# Designing a minibinder against a Sphingobacterium DUF4180 protein

The starting design was a helical minibinder of 72 residues that could not be placed reliably on its target, a DUF4180 domain-containing protein from Sphingobacterium. All structures and binding changes described here are computational predictions, not laboratory observations.

Target sequence: MLPKKVVKNFEEMENIKIEVYKIGNFEIAELTSRDDVVTNSEDGSDLVGNLYYHGAERVIVYEHNLAPSFFDLKSGLAGDILQKFSNYRLRLVIVGDFSAYTSNSLQDFIRESNKGRQVNFVKSKEEAIEVLSN

Starting design: SKEEKIKKLKNFIKKVANSKEYKNNPEVIKQLEEALKKFESGDSSLDEFIQAMFPVLLVKEAIIFFDLVDEL

Predicted starting complex, target first:
């Protein structure tokens, strides 16, 4: 309806682009950057803090926005970032193709997370919007 | 090594029990301990153990938990 675009300007984060748009009675904040812009715990803190400051509640991030180590659970990056989203009560949907990951722990985590509403892993933006609408 | 992995899971639950987020919620800790006990004894499968543990863990602890489980 009336999308609001929020552009973050950090010294080393010029390519972080967040687009806010309305779906019915709620807003979605979508990270529209092309590159991996969340590569460490500090990046995650900055993103969550900014989203929270702007009143975001429903967030879409893409697989390619996250460093590959996010999907290696032993790295601790996923735990750090996802806990921040949970602490700030920001619902997160990650859009990507997760079928290629062979880690049993990652696939189990994705499956169990998808049973809830806090963090979801989906294949398309359309699915992300559907999940966030419920 | 199986015994070592079970010991790591017991230590994990002990660490969770001592954290601020769980200190005043003994029912959650009891649920975690019961789930591990059933798994250790063979009364539950790995999948059943995961399904019992996951809903009661905060996200960060759940991530650590899956890292430990992957080594099983």
């Amino acid at each position: 309806m009336l999308p609001k675009k929020v552009v973050k300007n950090f010294e080393e984060m010029e390519n972080i682009k967040i687009e806010v748009y309305k779906i019915g009675n709620f807003e979605i904040a979508e990270l529209t950057s092309r590159d991996d812009v969340v590569t460490n715990s500090e990046d995650g803190s900055d993103l969550v803090g900014n989203l929270y400051y702007h009143g975001a509640e429903r967030v879409i991030v893409y697989e390619h926005n996250l460093a590959p180590s996010f999907f290696d659970l032993k790295s601790g990056l996923a735990g750090d970032i996802l806990q921040k989203f949970s602490n700030y009560r920001l619902r997160l949907v990650i859009v990507g193709d997760f079928s290629a990951y062979t880690s049993n722990s990652l696939q189990d985590f994705i499956r169990e997370s998808n049973k809830g509403r806090q963090v979801n892993f989906v294949k398309s933006k359309e699915e992300a919007i559907e999940v966030l609408s419920n | 090594s199986k015994e070592e992995k079970i010991k790591k899971l017991k230590n994990f639950i002990k660490k969770v029990a001592n954290s601020k987020e769980y200190k005043n919620n003994p029912e959650v800790i009891k649920q975690l301990e019961e789930a591990l006990k059933k798994f250790e004894s063979g009364d539950s499968s790995l999948d059943e153990f995961i399904q019992a543990m996951f809903p009661v863990l905060l996200v960060k602890e759940a991530i650590i938990f899956f890292d430990l489980v992957d080594e099983l």

Each variant was made from, and compared with, the best design so far, called the parent sequence. Substitutions always refer to the binder.

Variant 1. Combining F54V in helix 3 with K60Q in helix 4 was predicted to weaken binding. The pair removed an aromatic ring and a positive charge, but neither design had a dependable position on the target, so contacts could not explain the result.

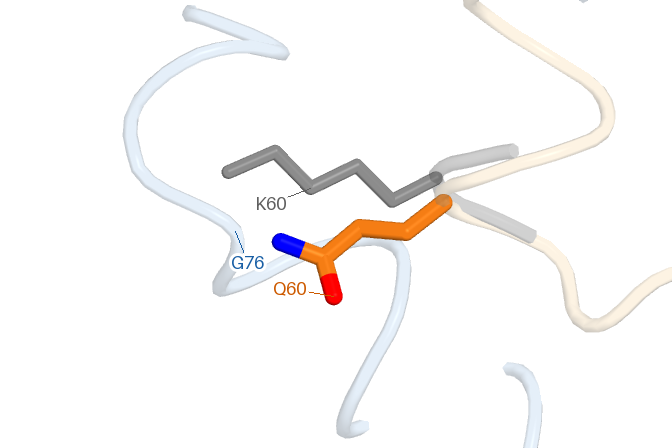
K60Q near target G76, with the old binder laid onto the new pose; close-ups show old side chains in gray, new ones in orange and target residues in blue. The close-ups each come from a single predicted structure, whose polar contacts are dashed; some don't hold up in repeat predictions, and the text doesn't count them.

Variant 2. D47K and F54V, both in helix 3, were expected to reduce affinity. This time the smaller side chain at 54 came with a charge reversal. The binder's placement remained uncertain, as did the cause of the decline.

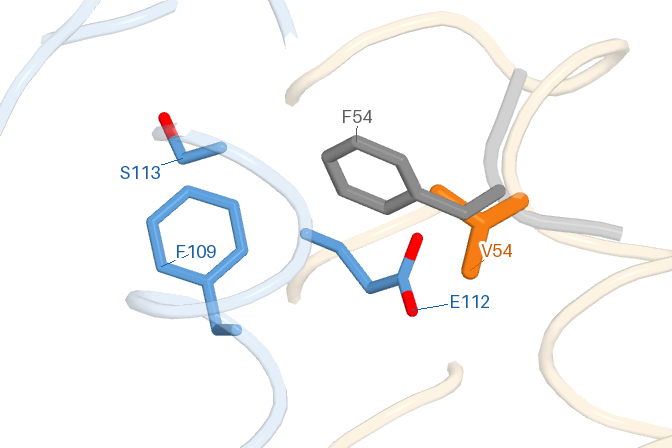
F54V with target F109, E112 and S113.

Variant 3. F54R, K60R and D70E together were predicted to impair binding. Both helix 4 substitutions conserved charge, whereas F54R exchanged a hydrophobic ring for a cation. Again there was no trustworthy interface to interpret.

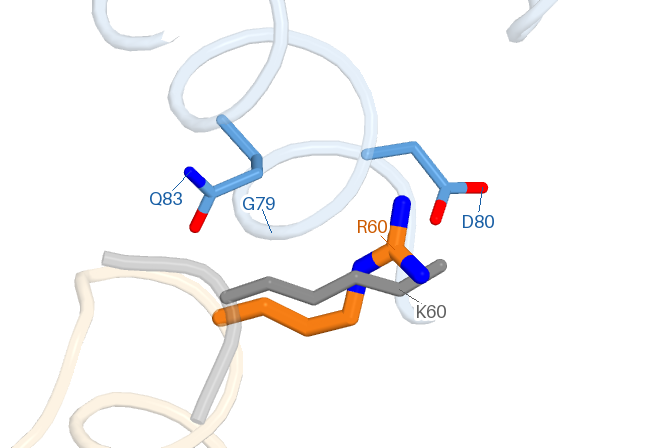
K60R beside target G79, D80 and Q83.

Variant 4. K60Q, I63V and D67A, all in helix 4, were predicted to strengthen binding. The binder now took up a well-defined position. Q60 lay against target G79 and Q83, hydrogen-bonding to the latter through its backbone; V63 met target L73, G79 and F109; and A67 touched target K74. Shedding charges and trimming a side chain may have let the helix settle onto this partly hydrophobic surface, though no single substitution could be credited. All three were carried forward.

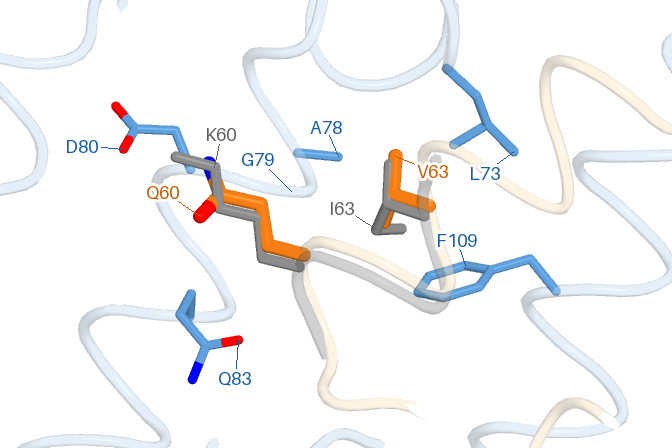
I63V and K60Q among target L73, A78, G79, D80, Q83 and F109.

Variant 5. With D47K, V63A and E71R, affinity was expected to fall sharply. The defined placement disappeared. Lysine might have relieved repulsion between binder D47 and target D108, but alanine probably left a gap where V63 had met target L73 and F109. At the edge, E71R put a positive charge where glutamate had grazed target K74.

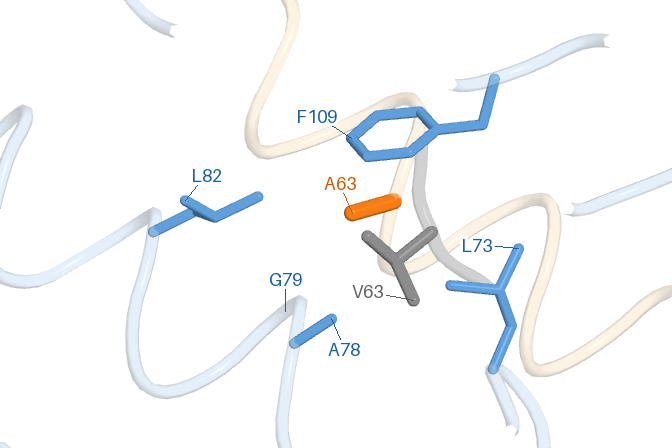
V63A facing target L73, A78, G79, L82 and F109.

Variant 6. F66W, A67P and D70E were predicted to impair binding severely. In the parent sequence, F66 rested on target S105, D108 and F109, and D70 hydrogen-bonded to target S105. The variant could not be placed with confidence. Proline, lacking a backbone amide hydrogen, may have distorted helix 4, while the larger side chains may have fitted poorly.

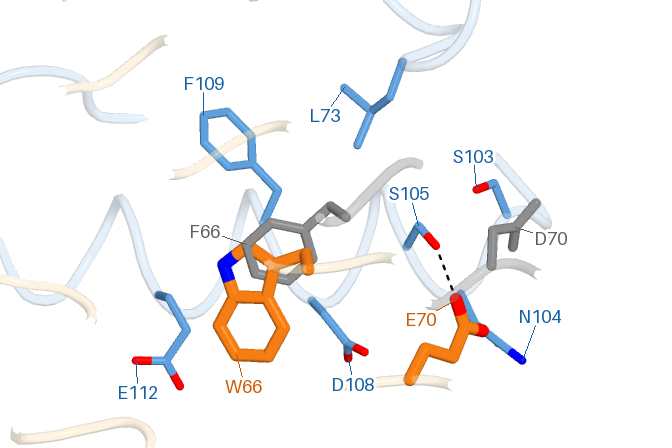
F66W and D70E near target L73, S105, D108, F109 and E112.

Variant 7. Pairing F54L with A67R was predicted to weaken binding greatly. No reliable arrangement remained. Leucine removed the ring that had covered target F109, E112 and S113, and arginine brought bulk and positive charge beside target K74. Either could have been responsible.

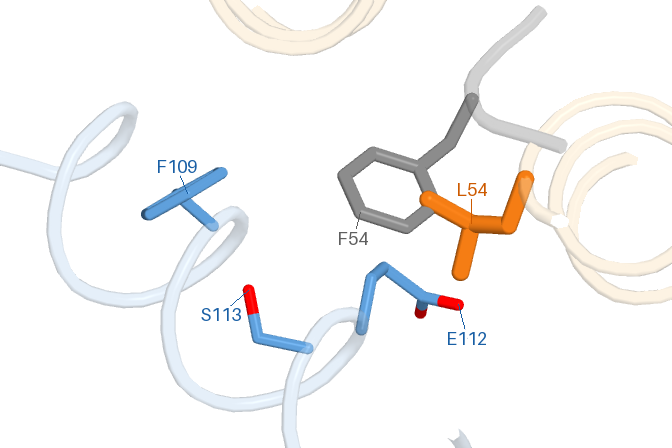
F54L opposite target F109, E112 and S113.

Variant 8. Q51A, F54H and V59I were expected to enhance affinity. Position 51 stayed peripheral. H54 kept a ring against target F109 and E112 but lost S113, while I59 retained target L82 and the backbone hydrogen bond to target Q83, without valine's packing there. Binder F66 also lost its contact with target S105, and D70 its hydrogen bond to it. These losses did not explain the gain, although a polar ring may have suited the acidic target E112. All three substitutions entered the parent sequence.

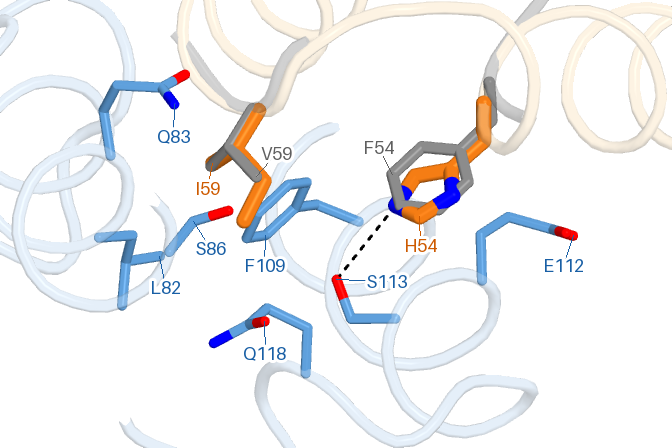
V59I and F54H with target L82, Q83, S86, F109, E112, S113 and Q118.

Variant 9. For A51K, I59Q and A67E, the prediction was much weaker binding. The binder's position became uncertain. Polar side chains replaced I59, which had met target L82, and A67, which had touched target L73 and K74, probably costing hydrophobic contact. K51 may also have repelled target K115.

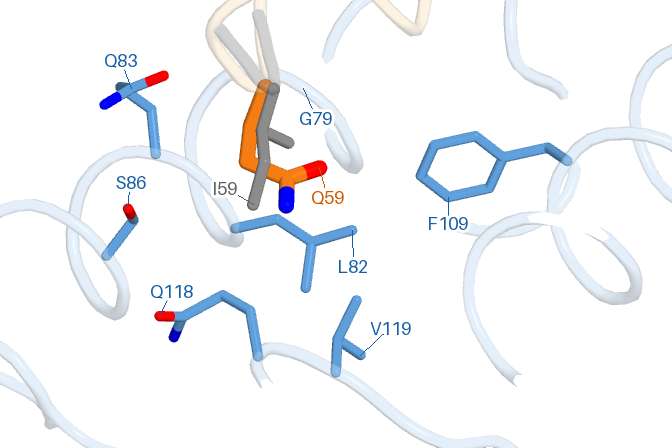
I59Q near target L82, Q83, S86, F109 and V119.

Variant 10. I50V, A51Y and F66Y were expected to reduce affinity. Y66 gained target L73 and S105 while leaving E112, and D70 recovered its hydrogen bond to target S105. In helix 3, however, the shorter V50 no longer reached target D108 and E112, Y51 only brushed the surface, and D47 lost a salt bridge to target R111. Those losses plausibly outweighed the gains along helix 4.

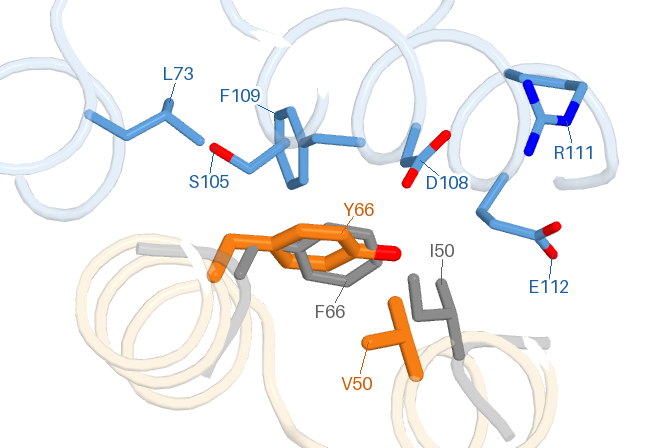
F66Y and I50V with target L73, S105, D108, F109, R111 and E112.

Variant 11. A51S, L58V and Q60L were predicted to impair binding markedly. The complex was no longer well defined. Because A51 and the loop residue L58 had made only glancing contacts, the likeliest cause was replacing Q60, which lay against the polar target Q83, with a branched hydrocarbon.

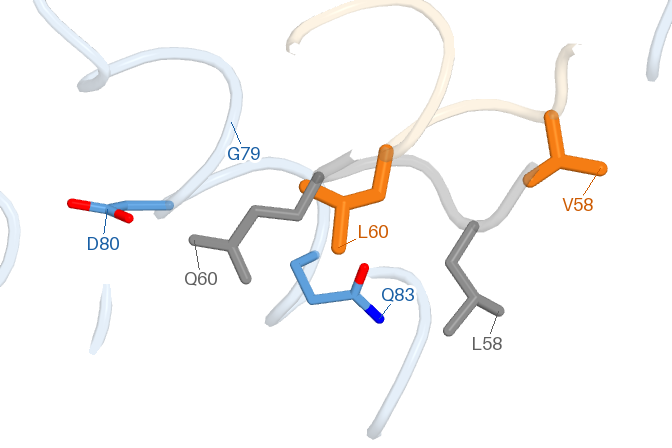
Q60L and L58V beside target G79, D80 and Q83.

Variant 12. F66L alone was predicted to improve binding. Leucine kept target D108 and F109 but gave up E112, and binder A67 lost touch with target L73. The contacts offered no clear reason for the gain, but this isolated change showed that position 66 did not require an aromatic ring. L66 was carried forward.

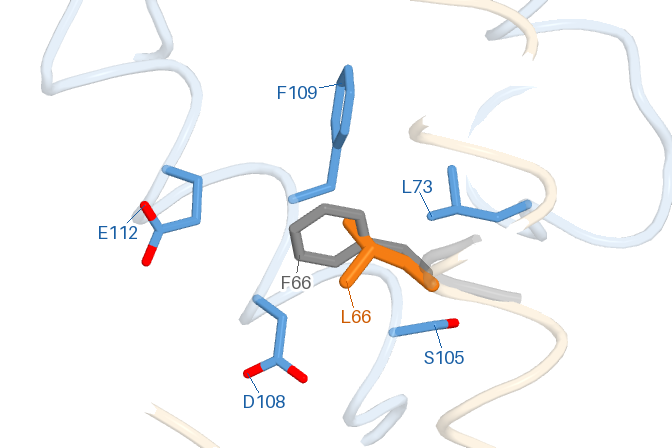
F66L among target L73, S105, D108, F109 and E112.

Variant 13. Introducing I50H, Q60S and L66N was expected to reduce affinity substantially. Confidence in the placement was lost. Asparagine was probably a poorer partner than leucine for target F109, and serine lacked glutamine's reach across target G79, D80 and Q83. Histidine also altered the shape presented to target E112.

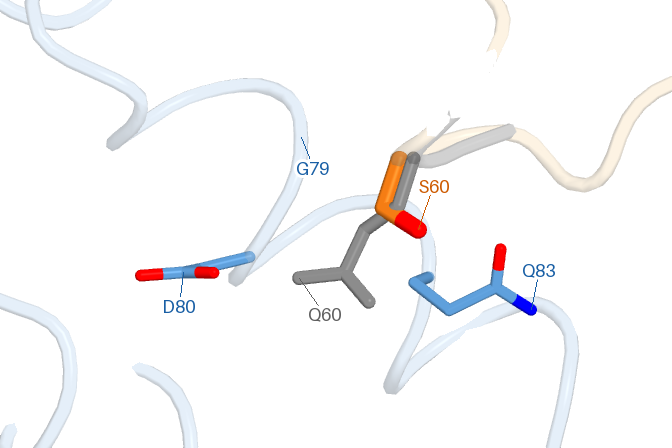
Q60S with target G79, D80 and Q83.

Variant 14. A51G, Q60S and V63L were predicted to weaken binding greatly. The interface remained interpretable: S60 preserved its packing and backbone hydrogen bond with target Q83 but lost G79 and D80, while L63 kept target L73 and F109 but exchanged G79 for A78. Both thus left target G79, suggesting that a close fit there mattered. Glycine may also have destabilized helix 3.

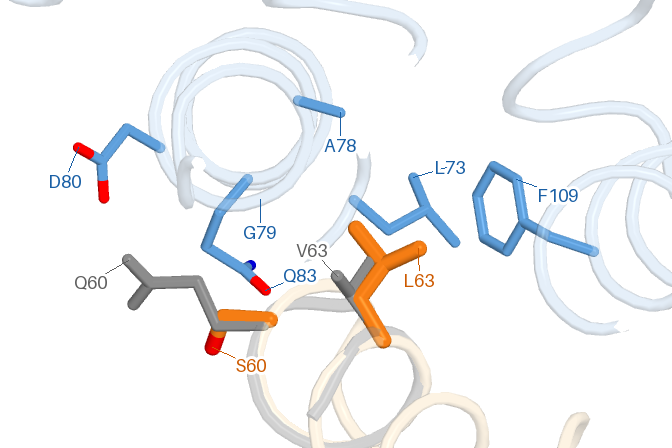
V63L and Q60S facing target L73, A78, G79, D80, Q83 and F109.

Variant 15. L58E with L66Y was expected to enhance affinity. Where leucine had skimmed target Q83, E58 formed a hydrogen bond. Y66 kept target D108 and F109 and extended to L73 and S105. Elsewhere, H54 regained target S113 and D70 its hydrogen bond to target S105. That bond had also accompanied tyrosine in variant 10, hinting that Y66 helped seat this end of the helix, though its benefit was not isolated. Both substitutions joined the parent sequence.

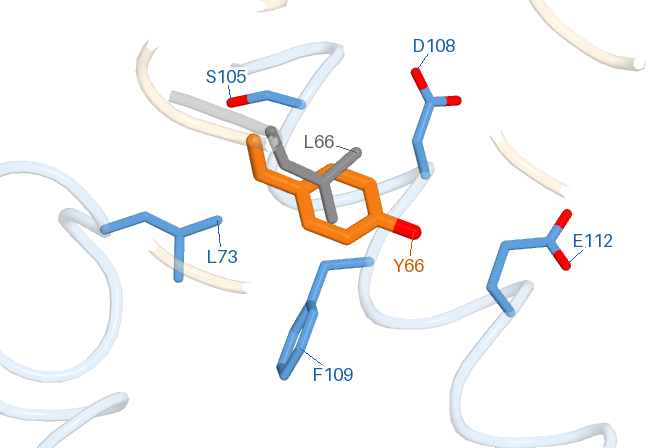
L66Y among target L73, S105, D108, F109 and E112.

Variant 16. Together, A51Y, V63H and Y66L were predicted to impair binding severely. The binder again lacked a dependable position. Since Y51 and L66 had each appeared in well-defined complexes, the chief suspect was histidine, probably too large and polar for valine's place against target L73, G79 and F109.

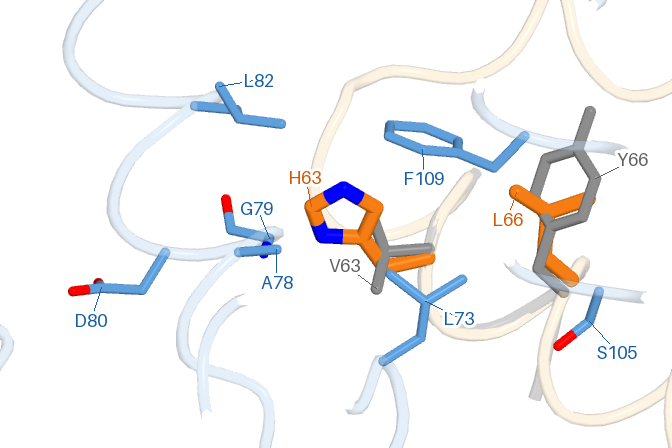
Y66L and V63H near target L73, G79, L82, S105 and F109, with the variant laid onto the earlier design's pose.

The best design overall was variant 15, carrying Q51A, F54H, L58E, V59I, K60Q, I63V, F66Y and D67A relative to the start. It was predicted to bind far more strongly than the starting design, through a confidently modelled interface.

Final design: SKEEKIKKLKNFIKKVANSKEYKNNPEVIKQLEEALKKFESGDSSLDEFIAAMHPVLEIQEAVIFYALVDEL

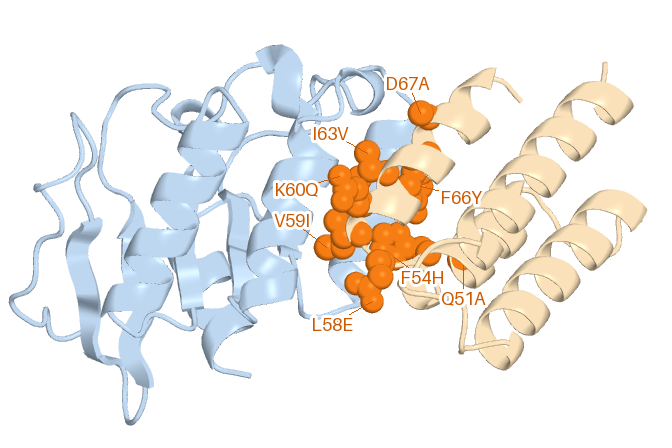
The final complex, with the target pale blue, the binder pale orange and side chains that differ from the start as orange spheres.

Against this target, the predictions favored a closely fitted hydrophobic center on helix 4: valine at 63 against target L73, G79 and F109, isoleucine at 59 against target L82, and tyrosine or leucine at 66 against target F109. Polar residues flanked it, with Q60 and the loop's E58 engaging target Q83, and D70 hydrogen-bonding to the side chain and backbone of target S105. On helix 3, they favored a ring at 54 over target F109 and E112, isoleucine at 50 reaching target D108 and E112, and aspartate at 47 pairing with target R111 despite the nearby target D108.

The warnings came from combined substitutions and are therefore tentative. The predictions disfavored designs that resized V63, shortened I50, put polar amides at 59 or 66, replaced Q60 with serine or leucine, charged position 67, or introduced proline or glycine into the contacting helices.